The target is a PilZ domain-containing protein from Micrococcales.

Target sequence: MEPYRVPFTFDRSRAPHFRLRNTGSEPVRGVTATLLGRGVMPAGPPRALQPGDQLELVVRGDDLARETTLVIRWLRPNGEEYLWRVAF

Starting minibinder sequence: SNYSAEIEIDRDGNDLDVIFTIFDGDIVLIFDIPLVLVPGEVPEYWLFEVPEKNGVEIYVIVKRDANGRLRLFILLIYKGVEWVFLEPIR

A model of the two together, with the target as the first chain:
């Protein structure tokens, strides 16, 4: 089975506005984000992202890079669920 | 960078032994990652960070699904490329 490459980039340059972009070649669905650790992020509904689409996350905290981890969840077209750990 | 990876998972109760093999041309890198699932914790996600070695970063996420089964999601970062492996349901 070939490895599945993470199909996102995570843009941190405009904190507290962080952008997740589908840089893969296929659509994804059920895209959600969860914070682990300290910080505040408004909940949102699961999103579908076509190739090239972006999702904005608003995340606030005193020291996100040190105290907080983001977990991105999505489904591939085949229905398989994936989780990706992202540092701030 | 173009490389491939293989994974083997041995489980004994709450002890997991995850073996990664990375094939990068003529280079073969092998990682043996012992993990212990802590009984009595109820986090939605349990994140393990494996200490960096030979430029390889590994993160393992354990998630309990709605049926109470454990799913493992393994993030491998090597040469600026990030791969995710899904461990079959056991």
């Amino acid at each position: 089975m070939e490895p599945y490459r993470v199909p996102f980039t995570f843009d941190r340059s405009r904190a507290p506005h962080f952008r997740l972009r589908n840089t893969g070649s296929e659509p994804v669905r059920g895209v959600t984000a969860t914070l682990l650790g300290r910080g505040v992020m408004p909940a949102g509904p699961p999103r579908a992202l076509q190739p090239g689409d972006q999702l904005e996350l608003v995340v606030r905290g005193d020291d996100l890079a040190r105290e907080t981890t983001l977990v991105i969840r999505w489904l591939r077209p085949n229905g398989e669920e994936y989780l990706w750990r992202v540092a701030f | 960078s173009n490389y491939s990876a293989e994974i083997e998972i041995d489980r004994d109760g709450n002890d997991l032994d995850v073996i990664f093999t990375i094939f990068d041309g003529d280079i073969v890198l092998i990682f043996d990652i012992p993990l212990v699932l802590v009984p009595g914790e109820v986090p939605e996600y349990w994140l393990f960070e494996v200490p960096e070695k030979n430029g390889v970063e590994i993160y393992v996420i354990v998630k309990r699904d709605a049926n109470g089964r454990l799913r493992l999601f393994i993030l491998l970062i090597y040469k600026g490329v990030e791969w995710v492996f899904l461990e079959p349901i056991r």

All structures and binding effects described here are computed predictions, not measurements.

## Trial 1: Leu47

With proline in place of Leu47 in strand 4 of the starting binder, predicted affinity falls. The leucine rests against target Arg85, while the variant has no reliably modelled binding position. Proline lacks a backbone amide hydrogen and may disrupt the strand. The starting design remains the current lead.

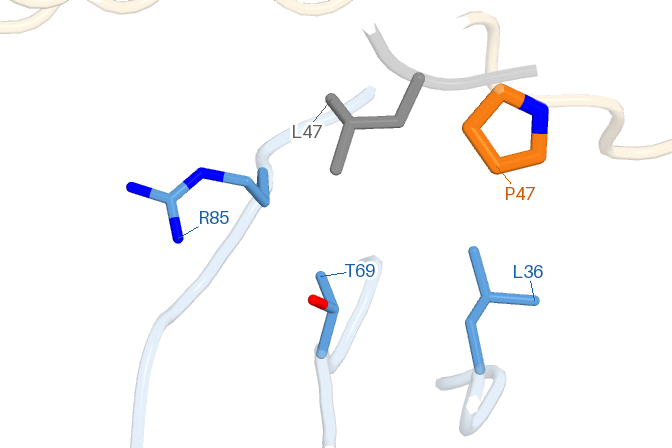
Proline (orange) in place of binder Leu47 (gray), with target Leu36, Thr69 and Arg85 in blue. Throughout, dashed lines are the polar contacts of just the one model drawn; a bond that most other predictions lack is treated as absent in the text.

## Trial 2: Trp83

Glutamine in place of Trp83, in binder strand 7, gives a poorer predicted binder. The tryptophan lies along target Pro3, Tyr4 and Arg5, and without it the placement of the binder is uncertain. Glutamine probably cannot cover this loop as the broad indole ring does, and the mutation is dropped.

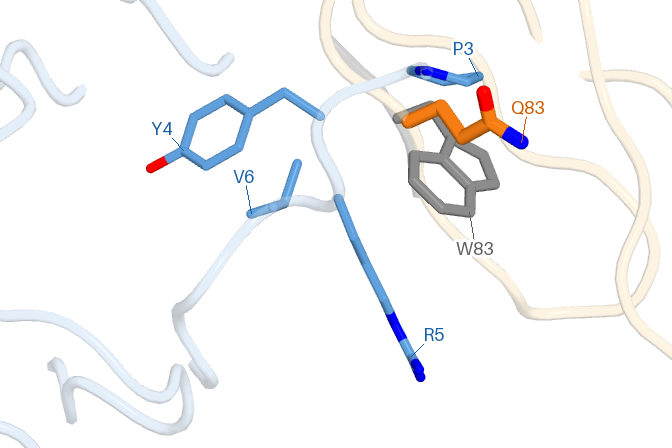
Glutamine in place of binder Trp83, overlaid on the earlier design's pose, beside target Pro3, Tyr4, Arg5 and Val6.

## Trial 3: Phe85

Predicted binding is weaker with arginine in place of Phe85, also in binder strand 7. The phenylalanine touches target Pro3, a nonpolar surface that may suit a charged side chain poorly. The variant yields no dependable model of the complex in which to check that explanation. The current lead is unchanged.

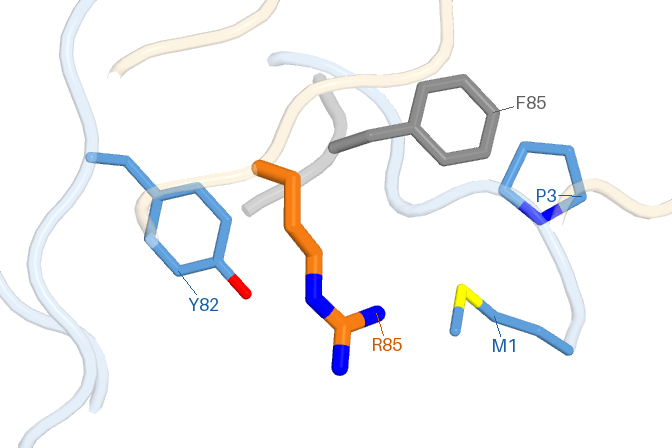
Arginine in place of binder Phe85, with target Met1, Pro3 and Tyr82.

## Trial 4: Leu86

With arginine in place of Leu86 in binder strand 7, predicted affinity rises sharply. Leucine contacts only target Tyr82. Arginine keeps that contact, lies against target Glu80 in a salt bridge, and hydrogen-bonds to the backbone of target Glu81. Its long stem seems to do the leucine's job while its charged tip pairs with the acidic surroundings.

Elsewhere, binder Tyr45 gains contact with target Leu36, and binder Val84 with target Tyr4 and Trp74. This variant becomes the current lead.

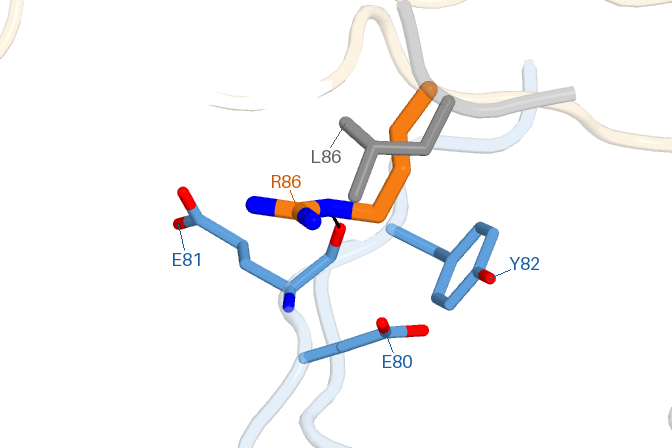
Arginine in place of binder Leu86, with target Glu80, Glu81 and Tyr82.

## Trial 5: Arg86

Valine in place of binder Arg86 weakens predicted binding. Valine still meets target Tyr82, but cannot form the salt bridge to Glu80 or the hydrogen bond to Glu81, which likely explains the decline. Binder Leu47 also loses touch with target Leu36. Arg86 is retained.

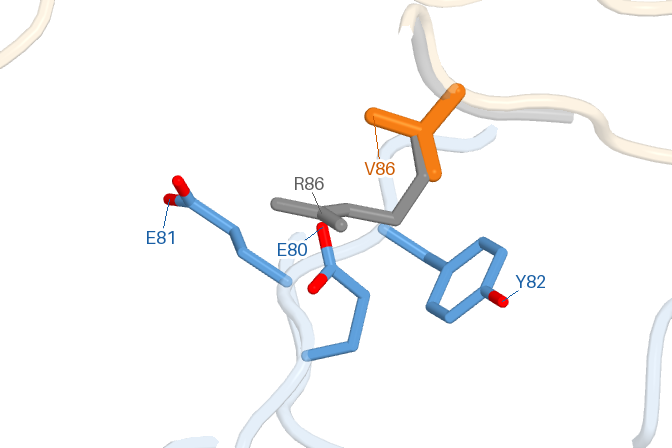
Valine in place of binder Arg86, with target Glu80, Glu81 and Tyr82.

## Trial 6: Val84

Tyrosine in place of Val84, in binder strand 7, makes a much poorer predicted binder. The valine shares a backbone hydrogen bond with target Tyr4 and tucks its side chain among target Tyr4, Trp74 and Tyr82. The variant cannot be placed on the target with confidence. A large ring may overfill this aromatic pocket and disturb the backbone pairing. Valine stays.

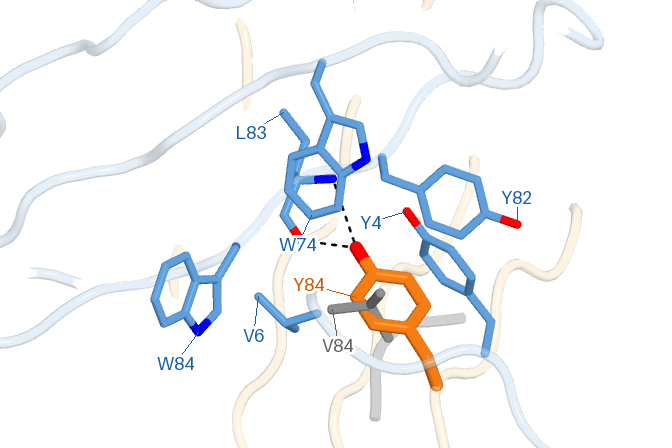
Tyrosine in place of binder Val84, among target residues including Tyr4, Trp74, Tyr82 and Trp84.

## Trial 7: Arg86

Predicted affinity falls steeply with phenylalanine in place of binder Arg86. The ring keeps contact with target Tyr82 but gives up the polar links to Glu80 and Glu81, the likely main cost. Binder Leu47 and Pro88 also part from target Leu36 and Met1, respectively. A new salt bridge from binder Arg71 to target Glu81 does not make up the difference, and the current lead stands.

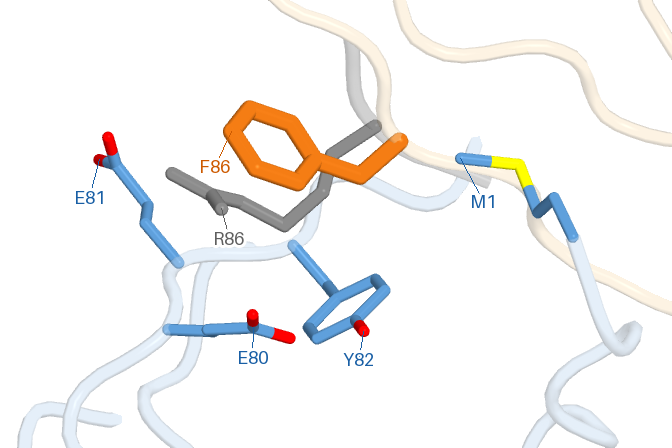
Phenylalanine in place of binder Arg86, with target Met1, Glu80, Glu81 and Tyr82.

## Trial 8: Glu44

Aspartate in place of Glu44, in a binder loop, leaves predicted binding about the same. Glutamate only grazes target Thr34, and the shorter aspartate has no lasting contact. Binder Tyr45 loses target Thr34, Leu36 and Val71, while binder Val42 picks up Leu36, perhaps in partial compensation. The mutation is not carried forward.

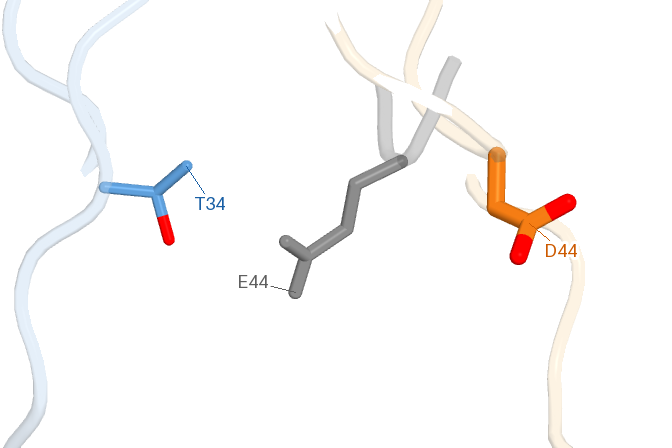
Aspartate in place of binder Glu44, near target Thr34.

## Trial 9: Ile9

Leucine in place of Ile9, in binder strand 1, lowers predicted affinity. Neither residue makes steady contact with the target, although binder Leu47 loses target Leu36. The effect may be indirect, since β-branched isoleucine generally suits strands better than leucine. Isoleucine is kept.

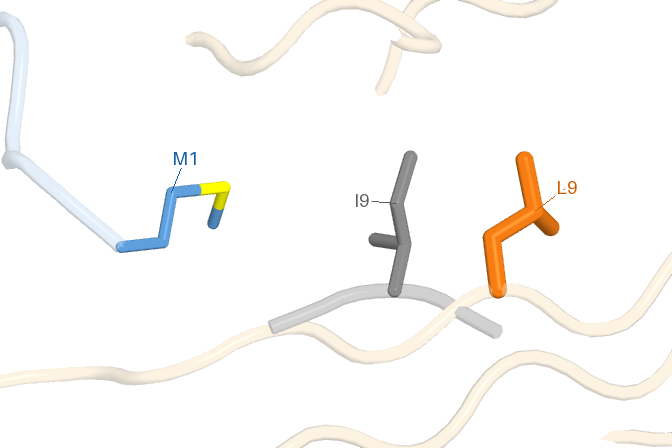
Leucine in place of binder Ile9, with target Met1.

## Trial 10: Glu6

With methionine in place of Glu6, also in binder strand 1, predicted binding is weaker. Neither side chain consistently reaches the target, so the contacts do not explain the result. The mutation is set aside.

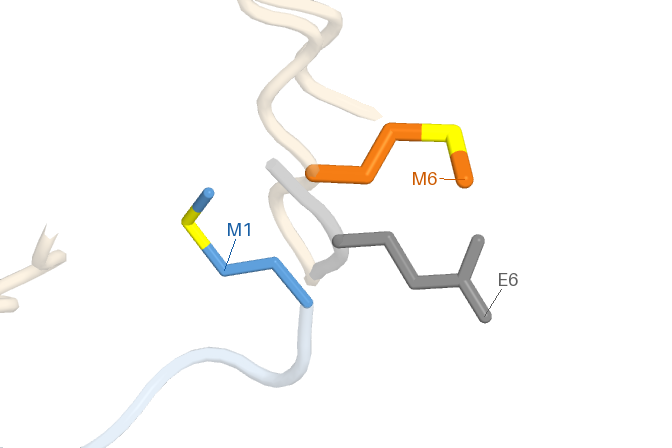
Methionine in place of binder Glu6, with target Met1.

## Trial 11: Phe73

The variant with methionine in place of Phe73, in binder strand 6, is a far poorer predicted binder. Phenylalanine spans Glu81, Tyr82 and Leu83 on a target strand, whereas methionine reaches only Tyr82 and Leu83. Both are hydrophobic, so the ring's flat, rigid shape appears to matter. The current lead keeps Phe73.

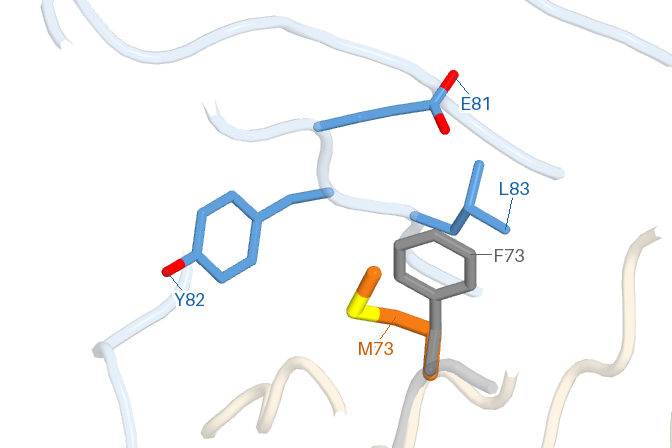
Methionine in place of binder Phe73, with target Glu81, Tyr82 and Leu83.

## Trial 12: Phe85

Predicted affinity falls with leucine in place of binder Phe85. In the current lead, the ring touches target Met1 and Pro3, but leucine reaches only Met1. Reduced coverage of Pro3 is a plausible cause, and phenylalanine stays.

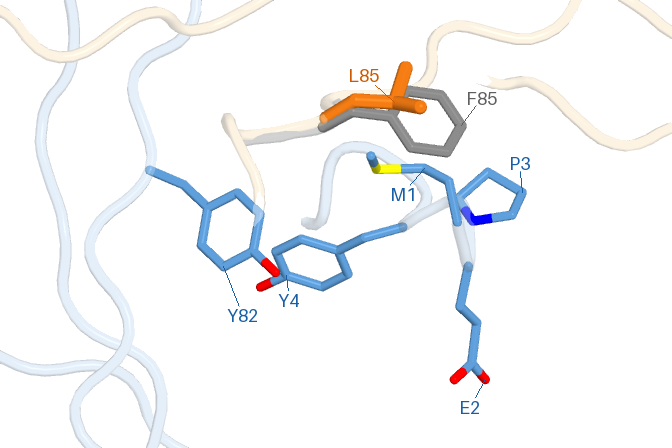
Leucine in place of binder Phe85, with target Met1 through Tyr4 and Tyr82.

## Trial 13: Arg86

Tyrosine in place of binder Arg86 makes predicted binding much weaker. Tyrosine merely brushes target Met1 and Glu81, losing the arginine's salt bridge, hydrogen bond and packing against target Tyr82. Binder Leu47 again separates from target Leu36, and binder Pro88 from target Met1. A neutral hydroxyl on a stiff ring seems no substitute for a flexible, positively charged side chain. Arg86 remains.

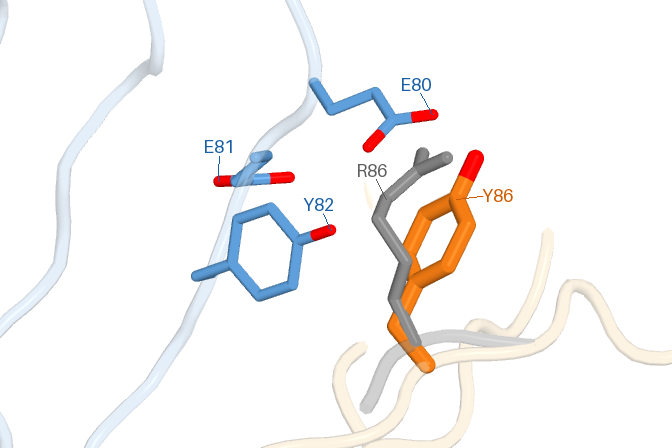
Tyrosine in place of binder Arg86, with target Glu80, Glu81 and Tyr82.

## Trial 14: Tyr45

With glutamine in place of Tyr45, in a binder loop, predicted affinity falls sharply. Tyrosine covers a largely nonpolar patch formed by target Thr34, Leu36, Val71 and Leu83. Glutamine only skims these residues, probably being too slender and polar to bury them. Trial 8 tolerates losing some of the same contacts, but there the ring keeps target Leu83 and binder Val42 steps in. Tyrosine is retained.

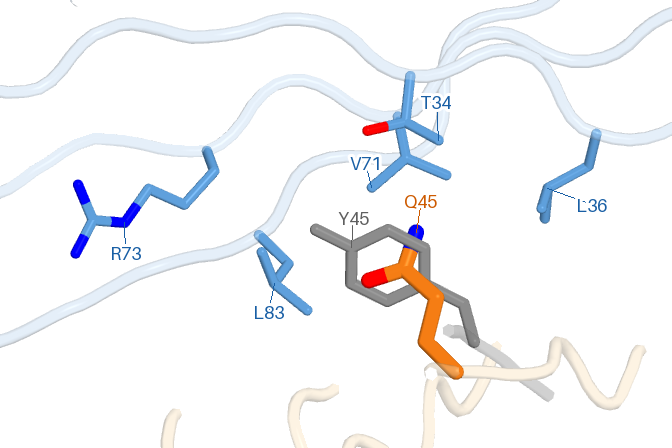
Glutamine in place of binder Tyr45, with target Thr34, Leu36, Val71, Arg73 and Leu83.

## Trial 15: Leu76

Phenylalanine in place of Leu76, in binder strand 6, gives a better predicted binder. Neither residue holds a steady target contact here, and binder Pro88 loses target Met1, so the contacts do not account for the gain. The larger ring might improve packing within the binder. This variant, carrying Phe76 and Arg86, becomes the current lead.

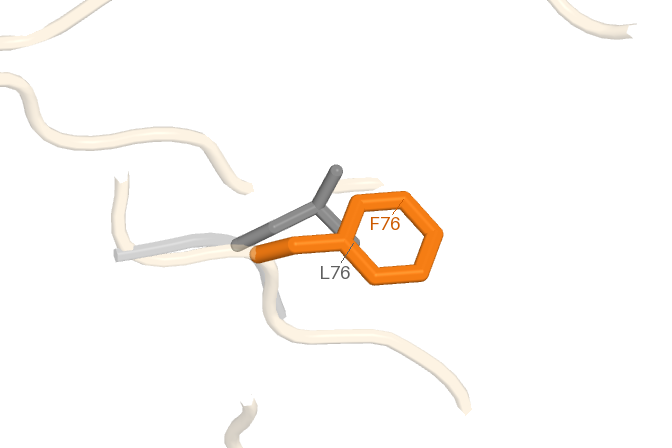
Phenylalanine in place of binder Leu76, with no target residue near enough to show.

## Trial 16: Phe85

Predicted affinity is essentially unchanged with isoleucine in place of binder Phe85. Like leucine in trial 12, isoleucine keeps target Met1 and loses Pro3. Here, however, binder Phe76 takes up the Pro3 contact, which may offset the loss. The two trials start from different leads, so they do not directly compare isoleucine with leucine.

Binder Ile61 also gains target Val71, while binder Ile7 loses target Met1 and binder Val84 loses target Val6 and Trp74. The mutation is not carried forward.

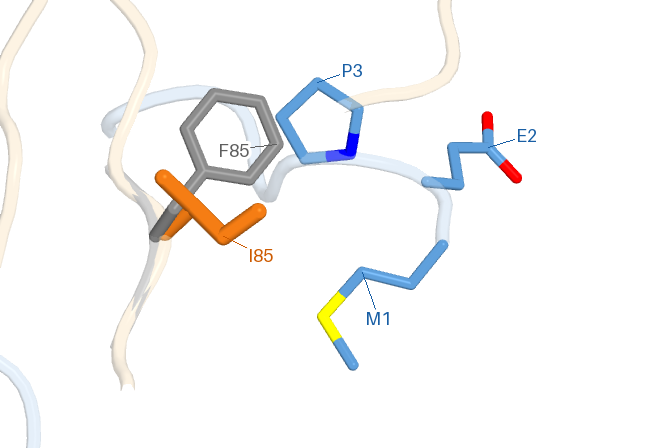
Isoleucine in place of binder Phe85, with target Met1, Glu2 and Pro3.

## Trial 17: Leu75

With asparagine in place of Leu75, in binder strand 6, predicted binding is stronger. Leucine leans on target Trp84 and Arg85. Asparagine keeps the Trp84 contact and hydrogen-bonds to the backbone of target Leu83 and Arg85. Its amide can both donate and accept, so it probably satisfies backbone groups that leucine can only cover.

Binder Tyr3 and Phe76 gain contact with target Pro3, and binder Ile61 with target Trp84. Binder Lys63 is no longer close to the like-charged target Arg73, which may also help. Packing is lost between binder Lys63 and target Glu81, and between binder Ile7 and target Met1. This variant becomes the current lead.

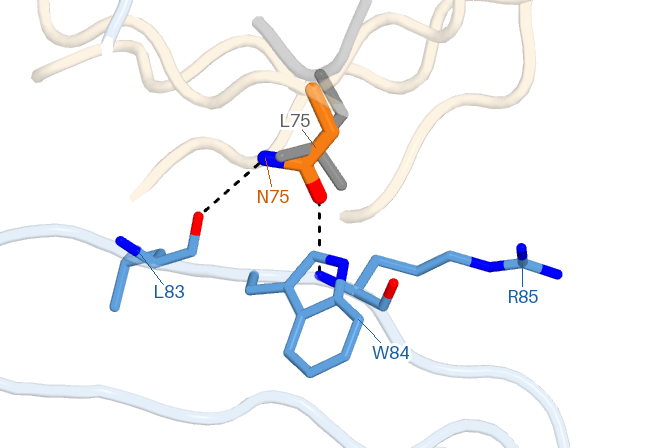
Asparagine in place of binder Leu75, with target Leu83, Trp84 and Arg85.

## The resulting design

The best design of the series carries asparagine in place of Leu75, phenylalanine in place of Leu76 and arginine in place of Leu86. It is a far better predicted binder than the start, and its interface is modelled with confidence.

Final sequence: SNYSAEIEIDRDGNDLDVIFTIFDGDIVLIFDIPLVLVPGEVPEYWLFEVPEKNGVEIYVIVKRDANGRLRLFINFIYKGVEWVFREPIR

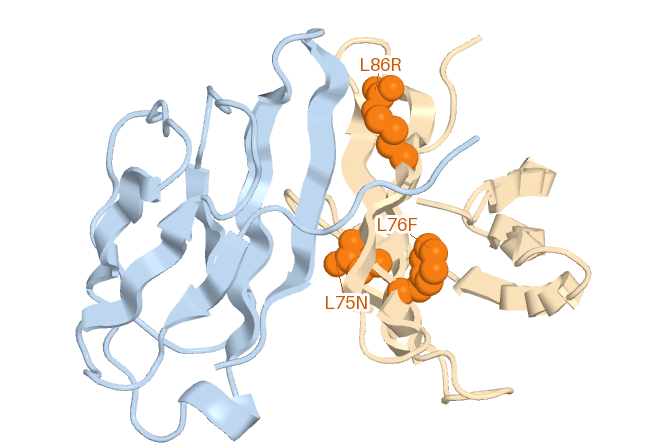
The whole final complex, with the target in pale blue, the binder in pale orange and the side chains that differ from the start as orange spheres.

## What the predictions favor

Along the target's N-terminal loop, the predictions favor backbone pairing, with binder Ala5, Glu82 and Val84 bonded to target Met1, Val6 and Tyr4, respectively. The preferred binder side chains here are a broad aromatic at 83, a compact one at 84 and a nonpolar one at 85, with target Pro3 kept covered.

Along the target strand from Glu80 to Arg85, they favor binder Arg86 for its salt bridge, Phe73 for its flat ring and Asn75 for its backbone hydrogen bonds. Binder Tyr45 covers the neighboring nonpolar patch, while binder Leu47, Tyr59 and Ile61 surround target Arg85. Phenylalanine is also preferred at binder position 76, for less certain reasons.

In the binder, the predictions argue against proline at 47, glutamine at 45 or 83, methionine at 73, tyrosine at 84, arginine or leucine at 85, and aliphatic or aromatic residues at 86. Positions without steady target contact also need care, since the mutations tried at binder Glu6 and Ile9 both lower predicted affinity.